# Recognizing a helical surface on a bacterial EthD domain-containing protein

The site on this bacterial EthD domain-containing protein posed a problem of mixed chemistry. Its helices presented phenylalanines and a methionine among acidic side chains and lysines, so a binder had to cover nonpolar surface while accommodating charges of both signs. The binder was an antibody Fv.

Target sequence: MFTMMTVIRKKPEITTEDFRRFMEFDYGPTYVGLPETREYIQHYLSDVMTDGAELPIDAIVKISFDSKEEMMKALQADSYKKAAKMREEFMRETSVGIHSAVVDKTLRLV

Starting Fv: VH: QVQLQQSGPELVKPGASVKISCKASGYSLSLFSMSWVKQRPGEGPEWIGRIDHFEDKISSTGKFKDKATLTADKSSNTAYIHLSSLTSEDSAVYFCARVTGSELILYWGQGTTLTVSS VL: DIQMTQSPASLSASVGEAVTITCRLSENTKNNLAWYQQKQGKSPQLLVYRASNLLEGVPSRFSGSGSGTQFSLKINSLQPEDFGTYYCQHTSKDPFTFGGGTKLEIK

All structures were generated by modelling, and the effects on binding were predicted from them, not measured. Numbering is sequential along each chain, and antibody residues are labelled heavy or light.

At the start, heavy CDR-H3 and light Y49 and L55 surrounded target F25, while heavy R98 formed a salt bridge with target D26. CDR-H1 and CDR-H2 lay along the helix spanning target K82 to F90. Each mutant was made from, and compared with, the best design so far, called the incumbent.

## 1. Heavy Y27R + T100V

Predicted affinity fell sharply with heavy Y27R + T100V, and the starting design stayed. Heavy Y27 in CDR-H1 had only grazed target E89 and F90, while heavy T100 in CDR-H3 had rested against target F25. The mutant could not be placed reliably, so its contacts offered no explanation.

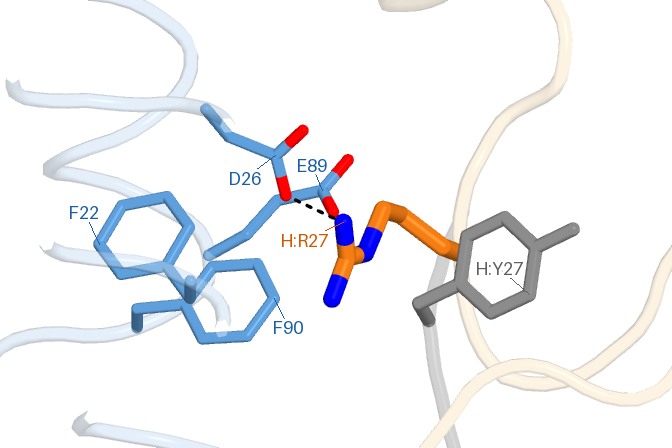
Heavy Y27R beside target F22, D26, E89 and F90, with the old side chain gray, the new one orange and target residues blue. Each close-up shows one of several predicted models, with close polar atoms joined by dashes; some don't hold up in repeat predictions, and the text doesn't count them.

## 2. Heavy G101E + light T91S

With heavy G101E + light T91S, predicted affinity rose, and the mutant became the incumbent. Heavy G101 had hydrogen-bonded through its backbone to target F25 and D26. Glutamate preserved those bonds, packed against target D26, P29, K82 and M86, and formed a salt bridge with that lysine. Filling space and pairing charges probably supplied the gain, since light position 91 made no lasting contact before or after, although neither change was tested alone.

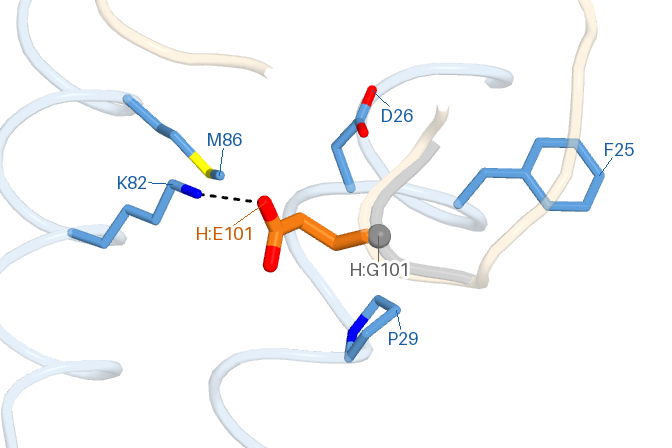
Heavy G101E with target F25, D26, P29, K82 and M86.

## 3. Heavy L31D + E101Q

Heavy L31D + E101Q brought a large fall in predicted affinity and was dropped. In CDR-H1, heavy L31 had packed against target K85 and E89. Aspartate paired with the lysine but put negative charge near the glutamate. Heavy Q101 kept the backbone bonds and most of the packing, yet its neutral amide could not sustain the salt bridge to target K82. Repulsion and lost pairing may both have contributed.

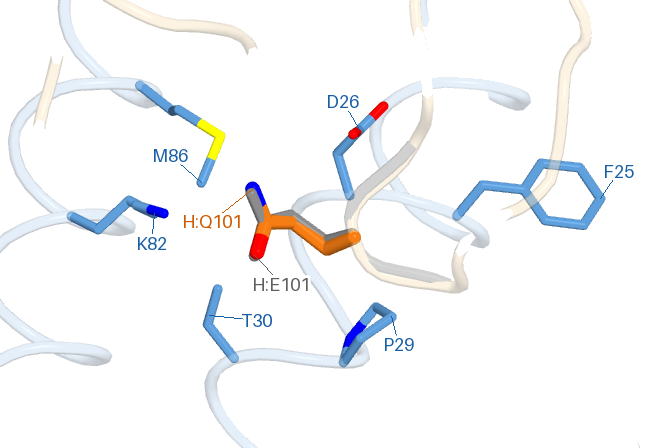
Heavy E101Q among target F25, D26, P29, K82 and M86.

## 4. Heavy L31D + F32D

Predicted affinity fell steeply for heavy L31D + F32D, leaving the incumbent in place. Heavy F32 had covered target F22, D26, M86 and F90, next to heavy L31. No dependable arrangement emerged for the mutant, but adjacent carboxylates would plausibly suit neither this nonpolar patch nor its acidic rim.

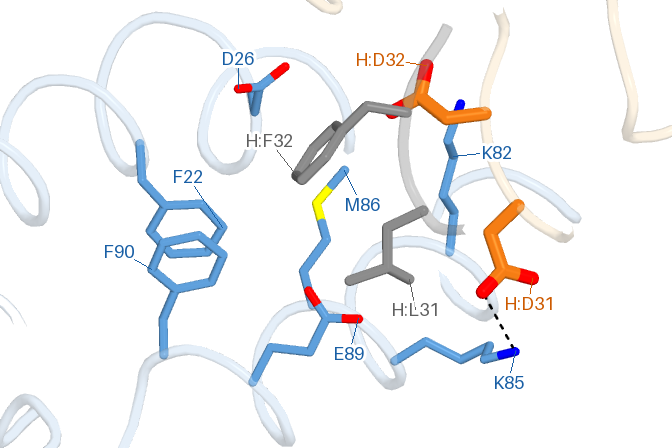
Heavy L31D + F32D facing target F22, D26, K85, M86, E89 and F90.

## 5. Heavy T100W + light Y49R

Heavy T100W + light Y49R was discarded after predicted affinity fell far below the incumbent's. Both original residues had touched target F25, and light Y49, in the framework, had also hydrogen-bonded to target E24. Added bulk and charge may have disrupted the fit around the target's ring, though the mutant's position was too uncertain to show this.

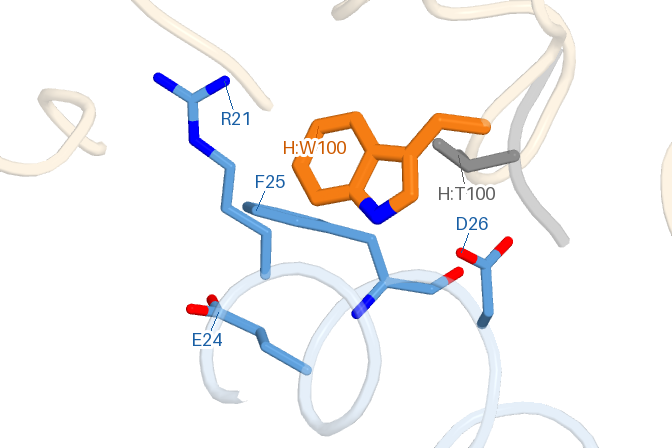
Heavy T100W, overlaid on the incumbent's pose, near target R21, E24, F25 and D26.

## 6. Heavy S102Y + Y107D

With heavy S102Y + Y107D, predicted affinity fell markedly, and neither CDR-H3 change was kept. Heavy S102 had hydrogen-bonded to the backbone of target F25 and packed against that residue, whereas tyrosine touched only target P29. Heavy D107 lost the tyrosine's hydrogen bond to target D18 and merely brushed target R21. Backbone bonds elsewhere, to target D18, K82 and E89, also vanished, suggesting a wider disturbance.

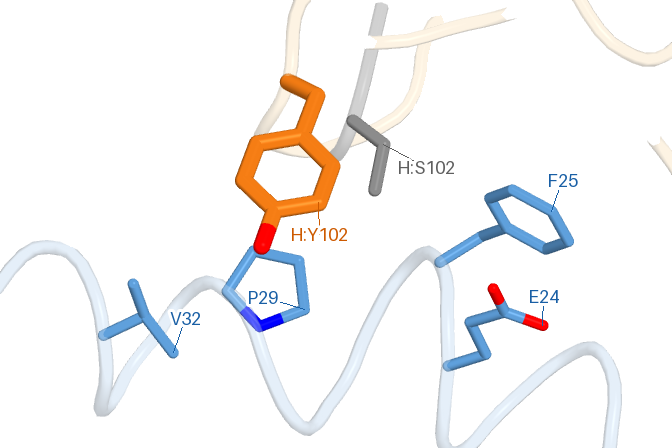
Heavy S102Y beside target E24, F25, P29 and V32.

## 7. Heavy S102M + Y107S

Predicted affinity rose with heavy S102M + Y107S, making this the new incumbent. Methionine gave up serine's side-chain hydrogen bond but retained the backbone bond to target F25, and lay across target E24, F25 and P29. Its flexible chain may have fitted where a rigid tyrosine ring had not. Heavy S107 made no stable contact, so the earlier bond from that position to target D18 appeared dispensable. Among other shifts, heavy Q1 replaced heavy V2 as a partner of target D18, and heavy D52 gained a salt bridge to target K82.

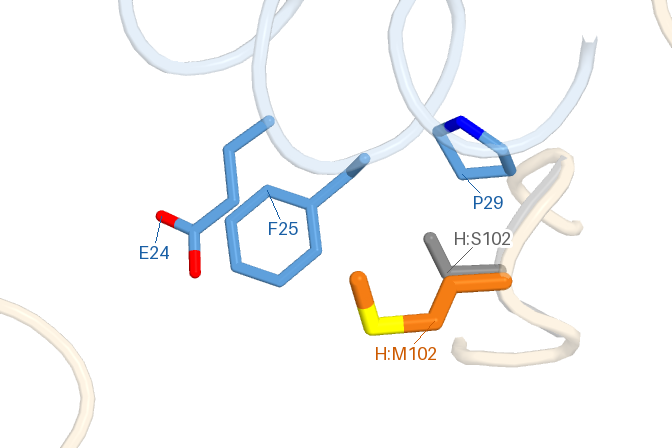
Heavy S102M with target E24, F25 and P29.

## 8. Heavy F54Q + E101H

A steep fall in predicted affinity ruled out heavy F54Q + E101H. Heavy F54 in CDR-H2 had leaned on target K81 and K82, whose long side chains offer nonpolar surface, and glutamine held neither. Heavy H101 added a hydrogen bond to target D26 and removed a close approach of like charges there, but forfeited the salt bridge to target K82. The losses apparently outweighed that relief.

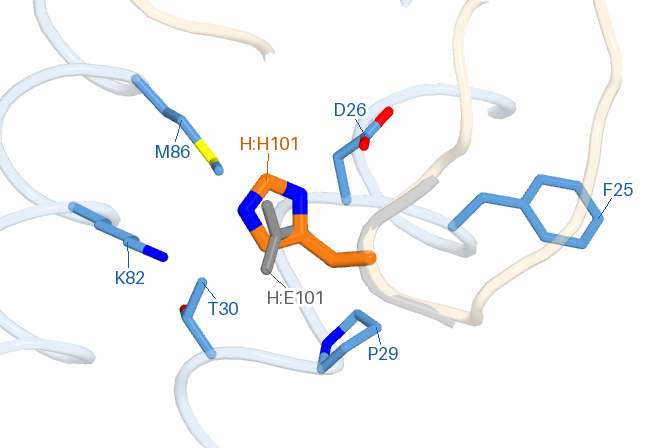
Heavy E101H near target F25, D26, P29, K82 and M86.

## 9. Heavy F32N + R98L

For heavy F32N + R98L, predicted affinity fell, and the incumbent stood. Heavy N32 traded aromatic packing against target D26, M86 and F90 for a hydrogen bond to the aspartate. In CDR-H3, heavy L98 lost arginine's salt bridge to that same residue and found no other partner. The new polar contact was probably poor compensation.

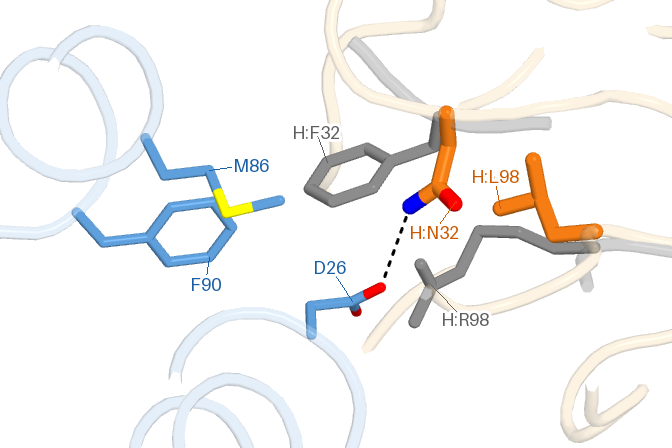
Heavy F32N + R98L with target D26, M86 and F90.

## 10. Heavy G26L + light N31D

Heavy G26L + light N31D produced a rise in predicted affinity, and both changes were carried forward. Heavy G26 in CDR-H1 had made no persistent contact, but leucine reached target I14, D18 and F90. Neighbouring heavy Y27 also settled against target F22 and F90, while heavy F54 left target K81. Broader nonpolar coverage was the likeliest benefit. Light position 31 engaged the target in neither form, though an indirect effect could not be excluded.

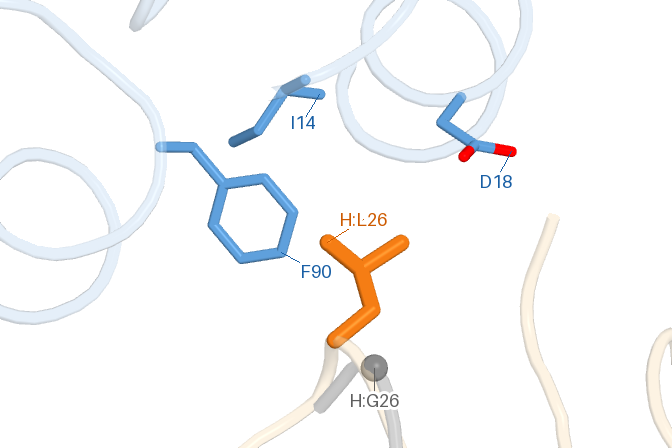
Heavy G26L beside target I14, D18 and F90.

## 11. Heavy Y27H + E101S

Predicted affinity fell greatly with heavy Y27H + E101S, which was set aside. Heavy H27 still touched target F90 but no longer target F22, and heavy L26 lost its packing. Heavy S101 kept the backbone bonds and added a bond to the backbone of target D26, but seemed too short to reach target K82 and M86. Backbone recognition thus survived while side-chain coverage shrank in both loops.

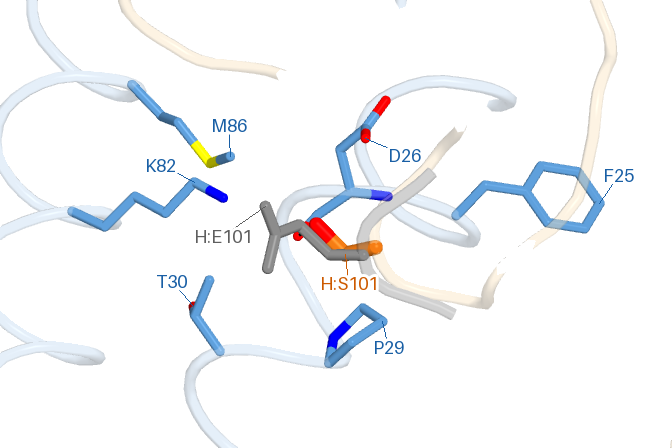
Heavy E101S among target F25, D26, P29, K82 and M86.

## 12. Heavy T100R + light Y49I

Heavy T100R + light Y49I saw predicted affinity fall sharply, so the incumbent remained. Heavy T100 had hydrogen-bonded to the backbone of target F25, and light Y49 to target E24, and both had packed against target F25. The changes may have spoiled this blend of polar and nonpolar fit, but there was no trustworthy model of the complex to confirm it.

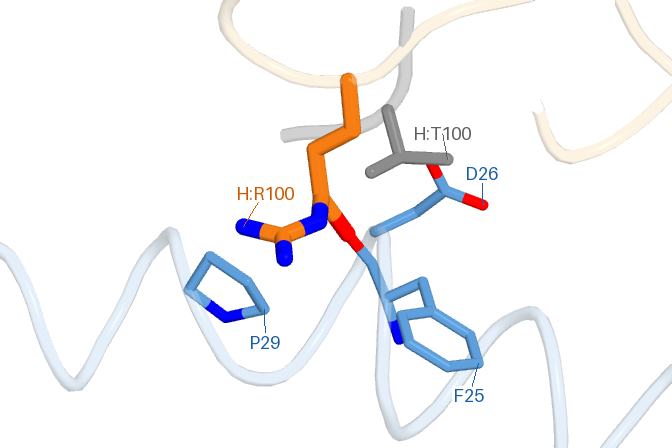
Heavy T100R near target F25, D26 and P29.

## 13. Heavy Y27A + F54Q

The fall in predicted affinity was large for heavy Y27A + F54Q, and it was not retained. Heavy A27 only skimmed target E89 and F90, whereas tyrosine had packed against target F22 and F90. Heavy Q54 lost the ring's contacts, at this stage with target K82 and K85. Heavy L26 and F32 also shed some packing, suggesting that the removed rings had helped seat CDR-H1.

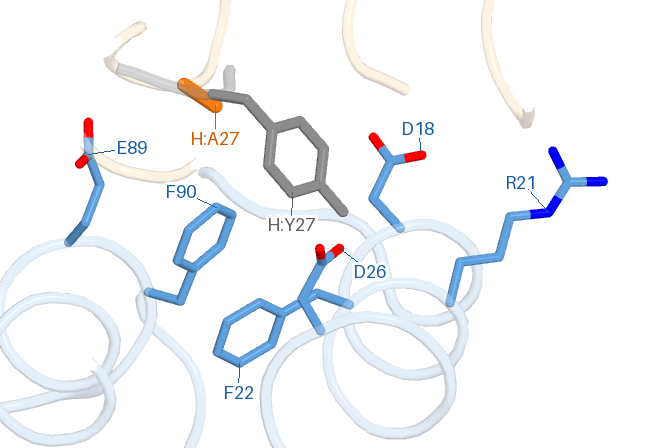
Heavy Y27A facing target F22, D26, E89 and F90.

## 14. Heavy L31F + E101L

Predicted affinity fell with heavy L31F + E101L, and the incumbent held. Heavy F31 added contact with target M86 but lost the backbone bond to target K82, while heavy F32 withdrew from target D26 and M86. Heavy L101 preserved the backbone bonds and much of the packing without engaging target K82. Extra hydrophobicity apparently could not replace the lost interactions.

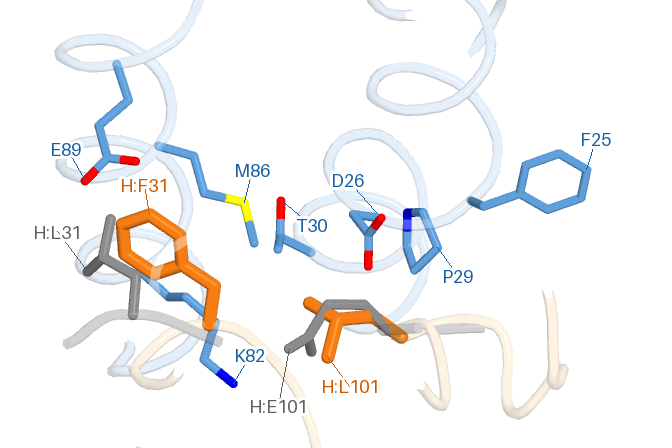
Heavy L31F + E101L with target D26, P29, K82, M86 and E89.

## 15. Heavy L26F + F32Y

With heavy L26F + F32Y, predicted affinity fell, and the mutant was rejected. Heavy F26 touched the same residues as leucine had. Heavy Y32 stayed against target D26 and M86 but lost target F90, while heavy Y27 gained a hydrogen bond to target D26. The added hydroxyl may have suited the nonpolar patch poorly, although the larger heavy F26 could also have carried a cost.

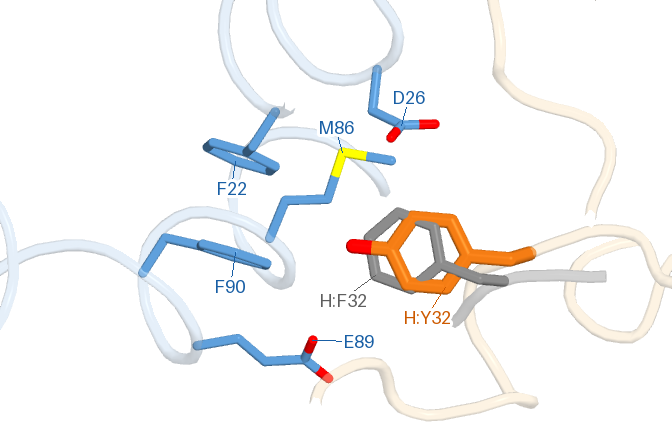
Heavy F32Y beside target F22, D26, M86, E89 and F90.

## What the target asked of a binder

The best design was mutant 10, carrying heavy G26L + G101E + S102M + Y107S and light N31D + T91S. Its predicted affinity had risen far above the start's, and its interface was modelled with confidence.

Final Fv: VH: QVQLQQSGPELVKPGASVKISCKASLYSLSLFSMSWVKQRPGEGPEWIGRIDHFEDKISSTGKFKDKATLTADKSSNTAYIHLSSLTSEDSAVYFCARVTEMELILSWGQGTTLTVSS VL: DIQMTQSPASLSASVGEAVTITCRLSENTKDNLAWYQQKQGKSPQLLVYRASNLLEGVPSRFSGSGSGTQFSLKINSLQPEDFGTYYCQHSSKDPFTFGGGTKLEIK

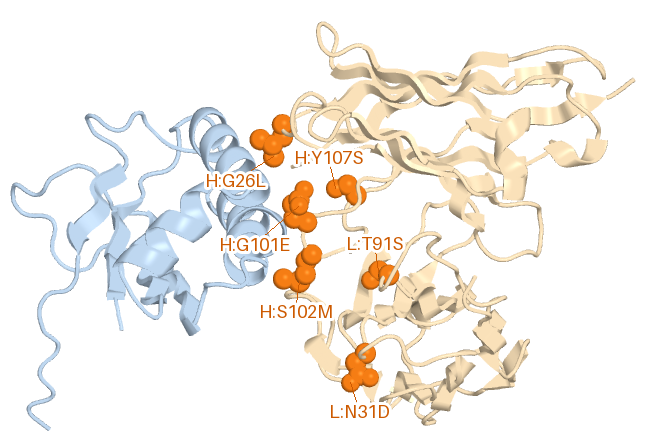
The whole final complex, with the target pale blue, the binder pale orange and side chains that differ from the start as orange spheres.

The predictions favored enclosing target F25 with heavy T100, M102, L104 and L106 and light Y49 and L55, secured by CDR-H3 backbone hydrogen bonds. They also favored well-placed charges: heavy R98 against target D26, and heavy E101 against target K82. Every mutant that replaced this glutamate lost its salt bridge and fell in predicted affinity.

Across target I14, F22, M86 and F90, the preferred side chains were leucine at heavy 26, tyrosine at heavy 27 and phenylalanine at heavy 32. Nonpolar heavy L31 and F54 suited the target's lysine-rich helix.

The predictions disfavored acids at heavy 31 and 32, smaller or more polar replacements for the contacting aromatic rings, changes to heavy T100 and light Y49, and tyrosine at heavy 102. Because changes always came in pairs, each preference at a single position remained an inference.